Client: The target is a STAS/SEC14 domain-containing protein from Chloroflexota, possibly a single domain of it, and the binder is a nanobody.

Target: MGIEVMWDQENIIRWECVETWDIGDFYMAVSHTCQMMDTSKNHIDLIISFVGQRMPVNLISHLGKLQPRFPQDTLIVVIESNRLVSSIVNITRRVFGESVLEGAPTLQAARARILAHQDELRDRTRPIKA

Starting nanobody: QVQLQESGGGLVQAGGSLRLSCTTSGLIFDTSDLSWFRQAPGEEREFVGAIYSRRGYTDYADSVKGRFTISRDNAKNTFYLQMNSLKTEDTAVYYCAAVGFDPNRPGVARPYWGQGTQVTVSS

The predicted pose of the binder on its target:
């Protein structure tokens, strides 16, 4: 129960927020993600998958403040699995700004968006050792 | 094998101070992150604050900022929550939680929770 934190692909971390979870699980996932990112020399981005219809009180506020807890340019993509999640994403972006996180309709779309982001970052900086 | 044990809870008057301890074992202490949470009866668990060891900073919930301080003592493998200017609304069970590497898989980080310690603030 709670939030499972895992490597989705080489440079992508994914959260699966299943069944019943609370804000304690949320912040433990933040800490877990930070630890995983700190063990890598690569740029890492995050996918969040919410499942279910119940969310912790004030989730929008906590999500809106999430990106600054990670390294600069970390992209957070939330899978919009249902209308509740889509509403949370839209409101969070409206209140806290479009750069704090993005939505995607599926896991495959979220992966594609992150890979494009990582390519954009690579093009912005010269590779140290290609 | 990883263990977290809170201590230092108790009864204190409003305006008073209390220091909680979280003693850890089985983790690589110097690089472990630690978080404090609290939960009052009938309420959802609330984030209190965290210390991010590798990143070298602390973070606090707005409700406790300026009153609570998280610190650590590497010699004792212990993290602290110093609580000052306590209010009755700070009454709760306080939990520490850490993320650290699995002793059998050094590259795999896992979350660990303590059992909690009661803090009661009387008016």
């Amino acid at each position: 129960m709670g939030i499972e934190v895992m490597w989705d692909q080489e440079n992508i971390i994914r959260w699966e927020c299943v069944e019943t979870w609370d804000i304690g699980d949320f912040y433990m996932a933040v800490s877990h993600t930070c630890q995983m990112m700190d063990t890598s020399k690569n740029h890492i981005d995050l996918i969040i998958s919410f499942v279910g219809q119940r969310m912790p009180v004030n989730l929008i506020s906590h999500l809106g403040k999430l990106q600054p807890r990670f390294p600069q340019d970390t992209l957070i993509v939330v899978i919009e699995s249902n209308r509740l999640v889509s509403s949370i994403v839209n409101i969070t972006r409206r209140v806290f700004g479009e750069s704090v996180l993005e939505g995607a309709p599926t896991l495959q779309a979220a992966r594609a968006r992150i890979l494009a982001h990582q390519d954009e970052l690579r093009d912005r900086t010269r590779p140290i050792k290609a | 094998q990883v263990q977290l044990q809170e201590s230092g809870g108790g009864l204190v008057q409003a305006g008073g101070s209390l220091r909680l301890s979280c003693t850890t074992s089985g983790l690589i202490f110097d690089t472990s992150d630690l978080s404090w949470f609290r939960q009052a009866p009938g309420e959802e668990r609330e984030f209190v604050g965290a210390i991010y060891s590798r990143r070298g900073y602390t973070d606090y919930a707005d409700s406790v900022k300026g009153r609570f301080t998280i610190s650590r003592d590497n010699a004792k493998n212990t993290f602290y929550l110093q609580m000052n200017s306590l209010k009755t609304e700070d009454t709760a069970v306080y939990y520490c939680a850490a993320v650290g590497f699995d002793p059998n898989r050094p590259g795999v980080a896992r979350p660990y929770w303590g059992q909690g310690t009661q803090v009661t603030v009387s008016s």

How does the nanobody sit?

Consultant: Every structure and binding effect here is predicted by computation rather than measured. Numbering runs sequentially along each chain, without an antibody scheme.

The nanobody lies against a target helix. Its framework residues F37, F47 and W113 cover the patch formed by target G24, Y27 and M28, while A97 and V99 in CDR3 also rest on M28. CDR1 hydrogen-bonds to target Q35, and Y52 in CDR2 leans on target S31. Binder R45, R55 and D59 form salt bridges with target D22, D38 and R69, respectively.

Client: Binder D33 lies against target Q35 and hydrogen-bonds to it. What does D33N do?

Consultant: Predicted affinity increases. N33 bonds to the backbone of target S31 instead, while binder R45 gains a salt bridge with target D25 and binder Y52 reaches target C34. An amide can donate a hydrogen bond to a backbone carbonyl, which a charged aspartate cannot, and that may be the advantage. This becomes the parent sequence, the one the next replacements are made in and compared with.

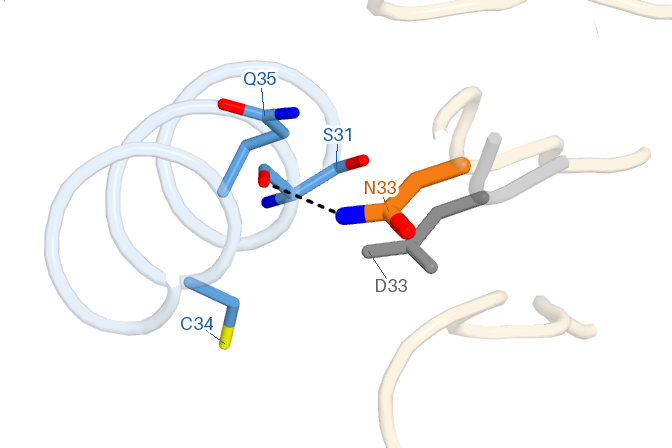
D33N beside target S31, C34 and Q35, with the old side chain gray, the new one orange and target residues blue. Throughout, dashed lines are the polar contacts of just the one model drawn; the text follows the consensus of the predictions, so the two can differ.

Client: What about N33Y/R54P/D59E/F101A? In the parent, N33 bonds to target S31, R54 to the backbone of target D38, D59 pairs with target R69, and F101 rests on target Q35.

Consultant: This design is far less likely to bind, by the model, and has no reliable placement. Lost contacts or a proline constraining CDR2 could be responsible, but the replacements cannot be separated.

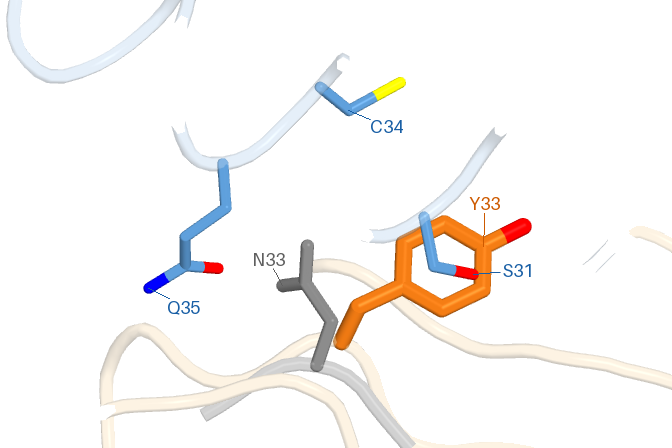
N33Y with target S31, C34 and Q35.

Client: And Y52L/D59E? Y52 sits on target S31 and C34, and D59 pairs with target R69.

Consultant: The modelled interaction gets much weaker. E59 keeps the salt bridge, but L52 only grazes its neighbors, and binder R54 loses its bond to target D38. Leucine may cover the helix less well than a flat ring, though the longer acid could also contribute.

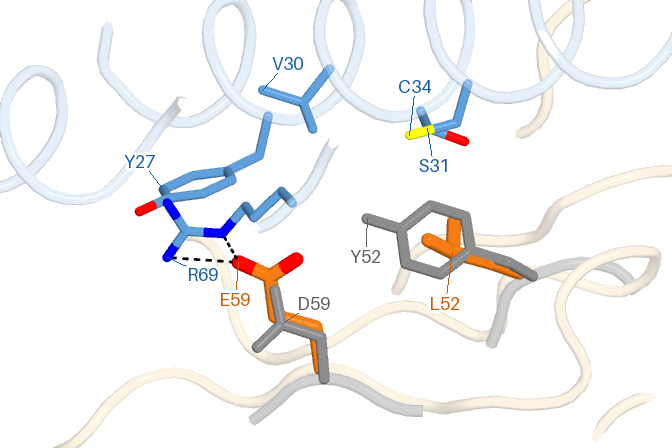
Y52L/D59E with target Y27, V30, S31, C34 and R69.

Client: V99 nestles against target S31 and H32. How does V99G fare?

Consultant: It is predicted to bind more weakly. G99 hardly reaches target M28 and H32, and new contacts from CDR3 to target E4 and V5 do not compensate. Valine probably fills a space against the helix and steadies the loop.

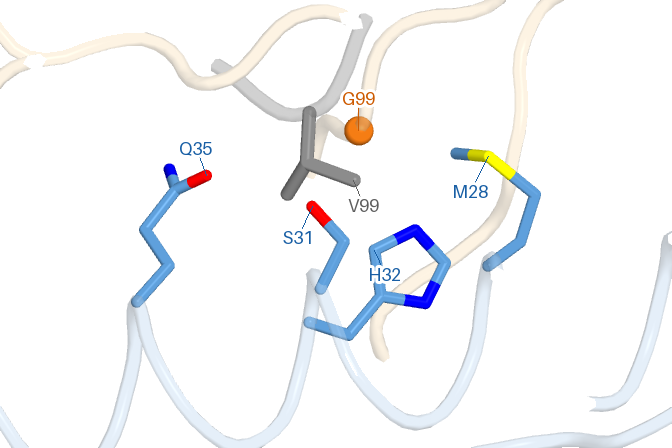
V99G with target M28, S31, H32 and Q35.

Client: Take Y52F/D59S/V99E/F101V. The old residues meet target S31 and C34, R69, S31 and H32, and Q35, respectively.

Consultant: The combination is computed to be highly unfavorable, with no trustworthy pose. It removes a salt-bridging acid and puts a charge where valine fits, either of which might hurt. It says little about Y52F alone.

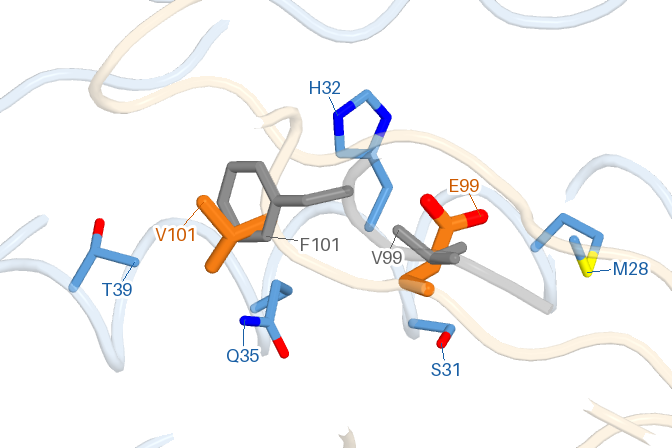
V99E/F101V with target M28, S31, H32, Q35 and T39.

Client: R55 touches target C34, pairs with D38 and bonds to the backbone of R69, while V99 lies on target S31 and H32. What happens with R55G/V99H?

Consultant: Predicted affinity decreases sharply, and the nanobody shifts. G55 makes no lasting contact. H99 bonds to the backbone of target I3 and meets V5, M28, A29 and H32, while binder D62 loses its salt bridge to target K65. Those new contacts apparently belong to a poorer arrangement, which either replacement could cause.

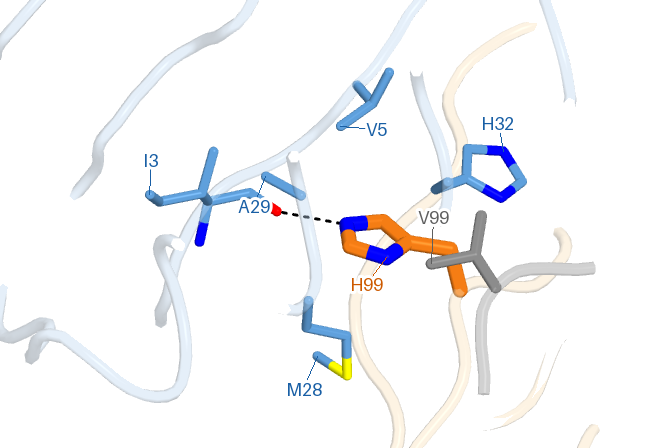
V99H with target I3, V5, M28, A29 and H32, the parent overlaid on the variant's pose.

Client: A109 only brushes target H32 and Q35. What about A109P?

Consultant: Predicted affinity is essentially unchanged. P109 makes a backbone hydrogen bond to target H32 and sets its ring against Q35 and M36. Proline fits, but the added contact brings no clear gain, so the parent sequence stays.

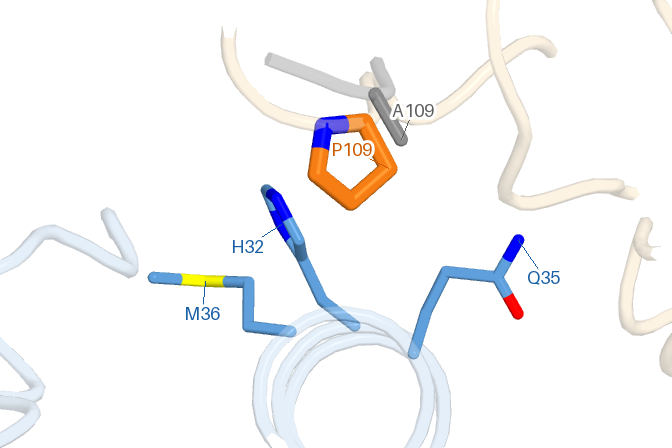
A109P with target H32, Q35 and M36.

Client: Consider Y52R/R55K/D59S/P111F. Y52 covers target S31 and C34, R55 engages target C34, D38 and R69, D59 pairs with that arginine, and P111 touches target M1.

Consultant: By the model, it is much less likely to bind, and no dependable complex emerges. Adding positive charge while removing the partner of target R69 is a plausible cause, though no replacement is isolated.

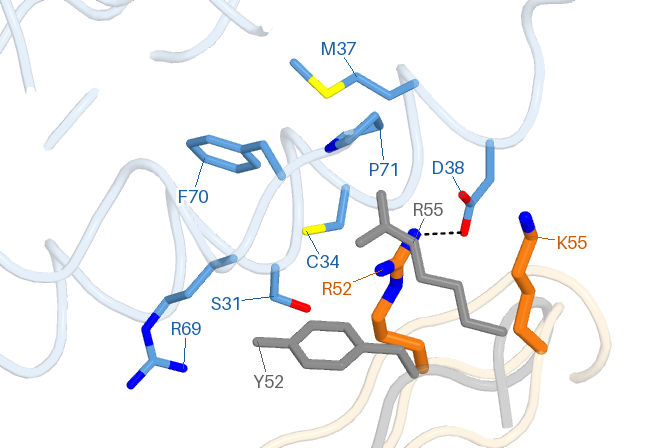
R55K/Y52R with target S31, C34, M37, D38, R69, F70 and P71.

Client: And R54G/F101Y? R54 lies on target D38 and bonds to its backbone, and F101 rests on target Q35.

Consultant: The modelled interaction stays about the same, and the parent is kept. G54 scarcely meets target D38, and Y101 has no consistent contact. Both old contacts therefore seem dispensable.

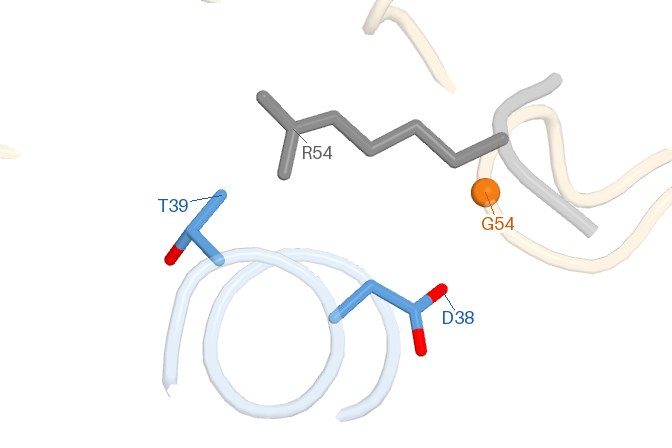
R54G with target D38 and T39.

Client: What of R54G/A97K, with R54 on target D38 and A97 against target M28?

Consultant: It is predicted to bind far more weakly, without a credible pose. Since R54G is tolerated in the previous design, suspicion falls on A97K. A long, charged lysine probably cannot fit where alanine meets the nonpolar methionine.

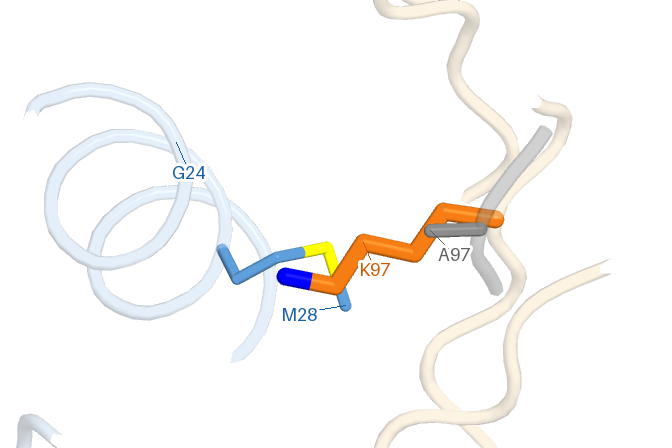
A97K with target G24 and M28, the variant overlaid on the parent's pose.

Client: How about R55L/F101Y? R55 engages target C34, D38 and R69, and F101 touches target Q35.

Consultant: The pair is computed to be unfavorable. Y101 keeps the contact with target Q35, but L55 only skims target R69. Leucine lacks arginine's reach and hydrogen-bond donors, making it the likelier cause.

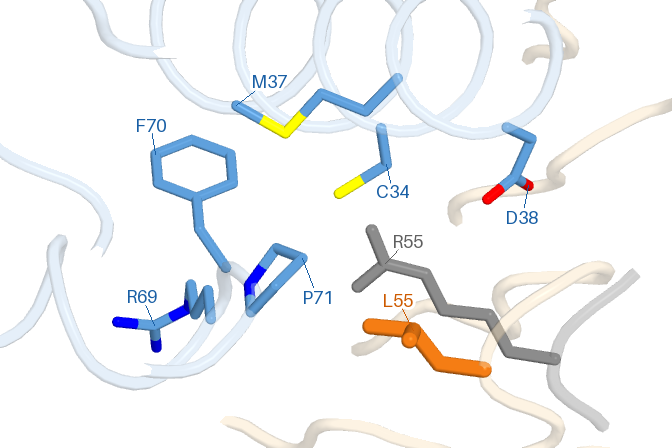
R55L with target C34, M37, D38, R69, F70 and P71.

Client: Now S32A/R54G/Y57I/A109P. Binder S32 and Y57 have no regular target partner, R54 contacts target D38, and A109 brushes target H32 and Q35.

Consultant: This design is predicted to bind more tightly and becomes the parent sequence. P109 bonds through its backbone to target H32 and lies on Q35 and M36. A32 and I57 still lack steady contacts, and G54 hardly touches target D38. Binder R55 trades target C34 for F70 and P71, and binder R45 reaches target G24. Since A109P alone makes no clear difference, the gain may come from the loops settling differently, but no single replacement earns the credit.

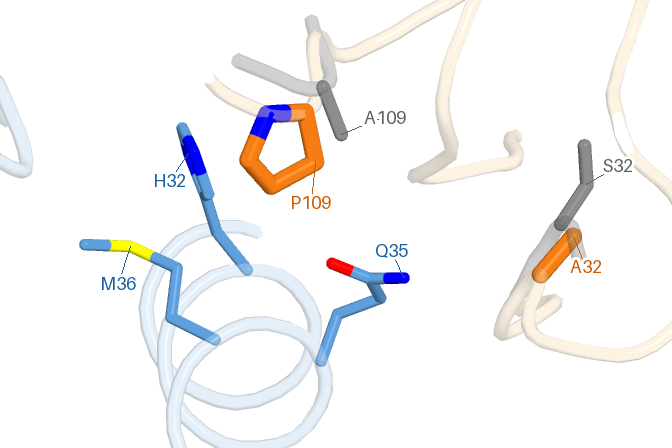
A109P/S32A with target H32, Q35 and M36.

Client: F101 still rests on target Q35. What does F101Y do by itself?

Consultant: Predicted affinity holds about level, so F101 stays. Y101 retains that contact and adds a hydrogen bond to target T39. The new bond may merely replace one with water.

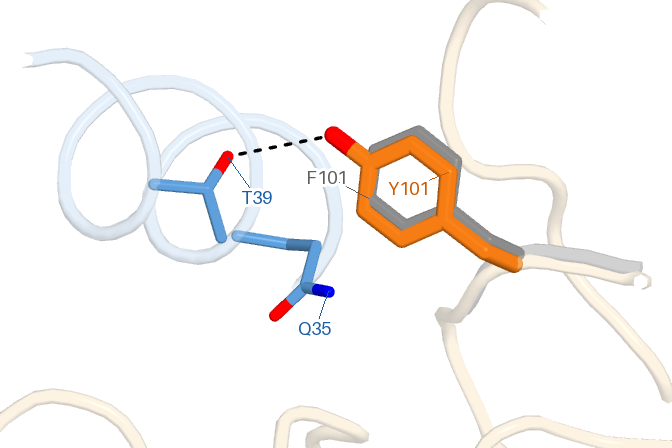
F101Y with target Q35 and T39.

Client: What about Y52N/D59Y/A97D/P111G? Y52 covers target V30, S31 and C34, D59 pairs with target R69, A97 meets target M28, and P111 grazes target M28 and H32.

Consultant: The modelled interaction becomes far weaker, with no convincing placement. The design gives up a ring and a salt bridge at their original sites and puts an acid beside methionine, so several causes are possible.

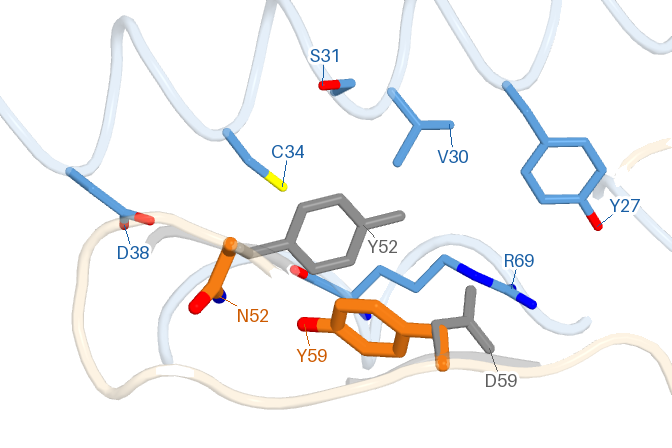
D59Y/Y52N with target Y27, V30, S31, C34, D38 and R69, the variant overlaid on the parent's pose.

Client: S53 has no stable target contact, and V108 just grazes target W7. How does S53V/V108E do?

Consultant: It is more likely to bind, by the model, and becomes the parent sequence. E108 hydrogen-bonds to target W7, plausibly through the indole NH, while V53 still has no steady partner. Binder F101 reaches target T39. Binder R55 regains target C34 but loses its salt bridge to D38, so that bridge seems optional. The new bond may help, as may valine shaping CDR2, but their effects are not separated.

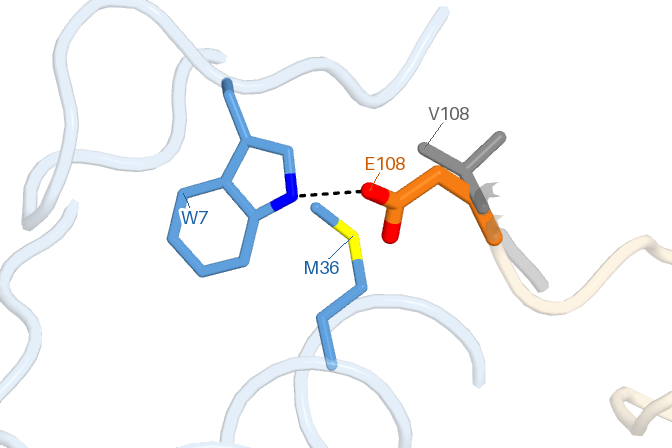
V108E with target W7 and M36.

Client: P111 lightly touches target M28 and H32. What does P111I change?

Consultant: Predicted affinity barely moves, and the parent stays. I111 settles against target M28, binder I57 reaches target R69, and binder V99 gains a backbone bond to target Q35. The contacts do not explain the lack of gain.

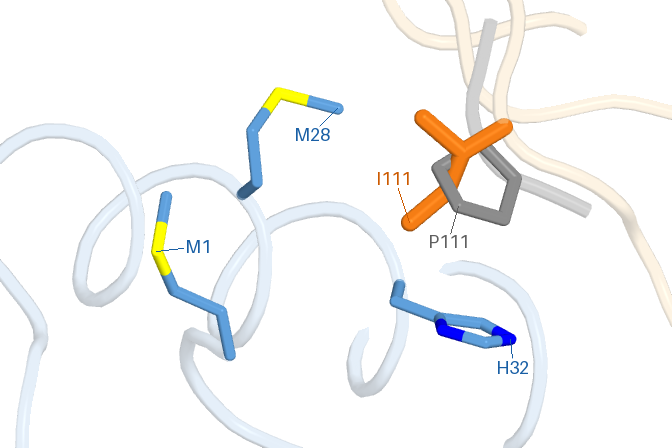
P111I with target M1, M28 and H32.

Client: And A97K/G100Y? A97 sits on target M28, and G100 hardly touches target Q35.

Consultant: This is computed to be strongly unfavorable, and no reliable pose results. Tyrosine may crowd the loop, but the outcome also fits the earlier inference that position 97 has no room for a long, charged side chain.

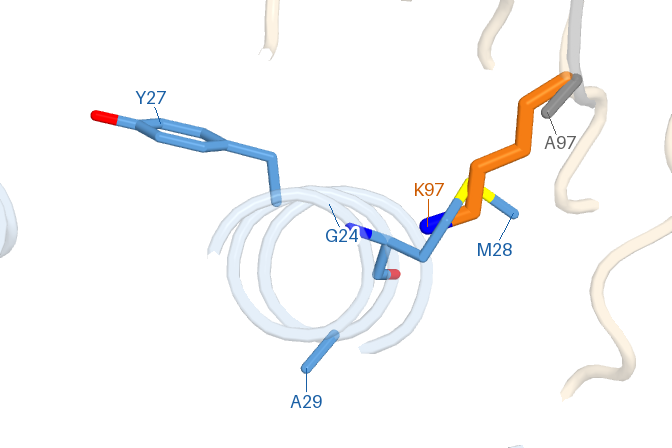
A97K with target G24, Y27, M28 and A29, the variant overlaid on the parent's pose.

Client: What about Y52H/R55K? Y52 covers target V30, S31 and C34. R55 lies on target C34, F70 and P71 and bonds to the backbone of P68, R69 and F70.

Consultant: Predicted affinity decreases greatly. H52 keeps target S31 and C34 but misses V30, and K55 loses the backbone bonds, only skimming target F70 and P71. Binder N33 gains a bond to target Q35 without rescuing the design. Lysine keeps the charge but lacks arginine's broad array of donors, which may matter, as may the smaller ring at 52.

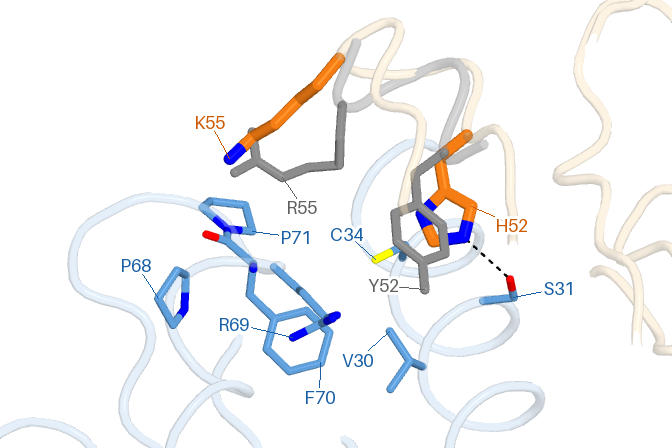
R55K/Y52H with target V30, S31, C34, P68, R69, F70 and P71.

Client: Which design comes out best overall?

Consultant: The one carrying S32A/D33N/S53V/R54G/Y57I/V108E/A109P. It is predicted to bind much more tightly than the start, with a confidently modelled interface.

Its sequence: QVQLQESGGGLVQAGGSLRLSCTTSGLIFDTANLSWFRQAPGEEREFVGAIYVGRGITDYADSVKGRFTISRDNAKNTFYLQMNSLKTEDTAVYYCAAVGFDPNRPGEPRPYWGQGTQVTVSS

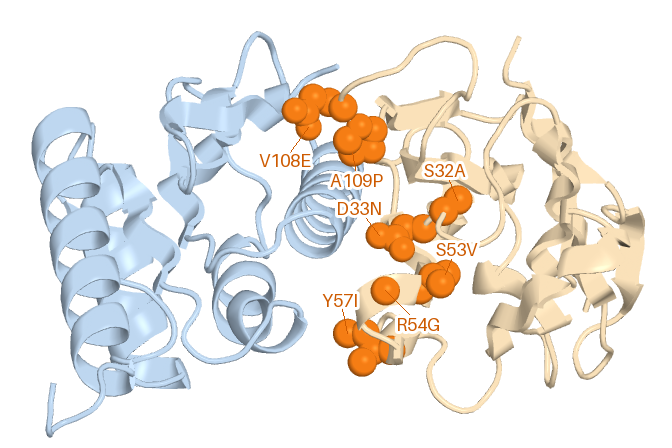
The final complex, with the target pale blue, the binder pale orange and side chains that differ from the start as orange spheres.

Client: So what does this target want from a binder?

Consultant: The predictions favor nonpolar cover over target G24, Y27 and M28, supplied by binder F37, F47, W113 and a small A97. Along the helix, they favor valine at binder 99, a neutral amide at 33 for the backbone of target S31, and tyrosine at 52 over target V30, S31 and C34.

Around that core, they favor arginine at binder 55 for the backbone of target P68 to F70. The best design also keeps binder D59 paired with target R69, D62 with K65, and R45 with D22 and D25. Binder E108 at target W7 and P109 at target H32, Q35 and M36 belong to favorable combinations. Binder positions 54, 101 and 111 tolerate some change.

The predictions argue against charged residues at 97, stripping the side chain from 99, and replacing Y52, R55 or D59, although only V99G among these is seen alone. They also show that an extra contact need not raise predicted affinity.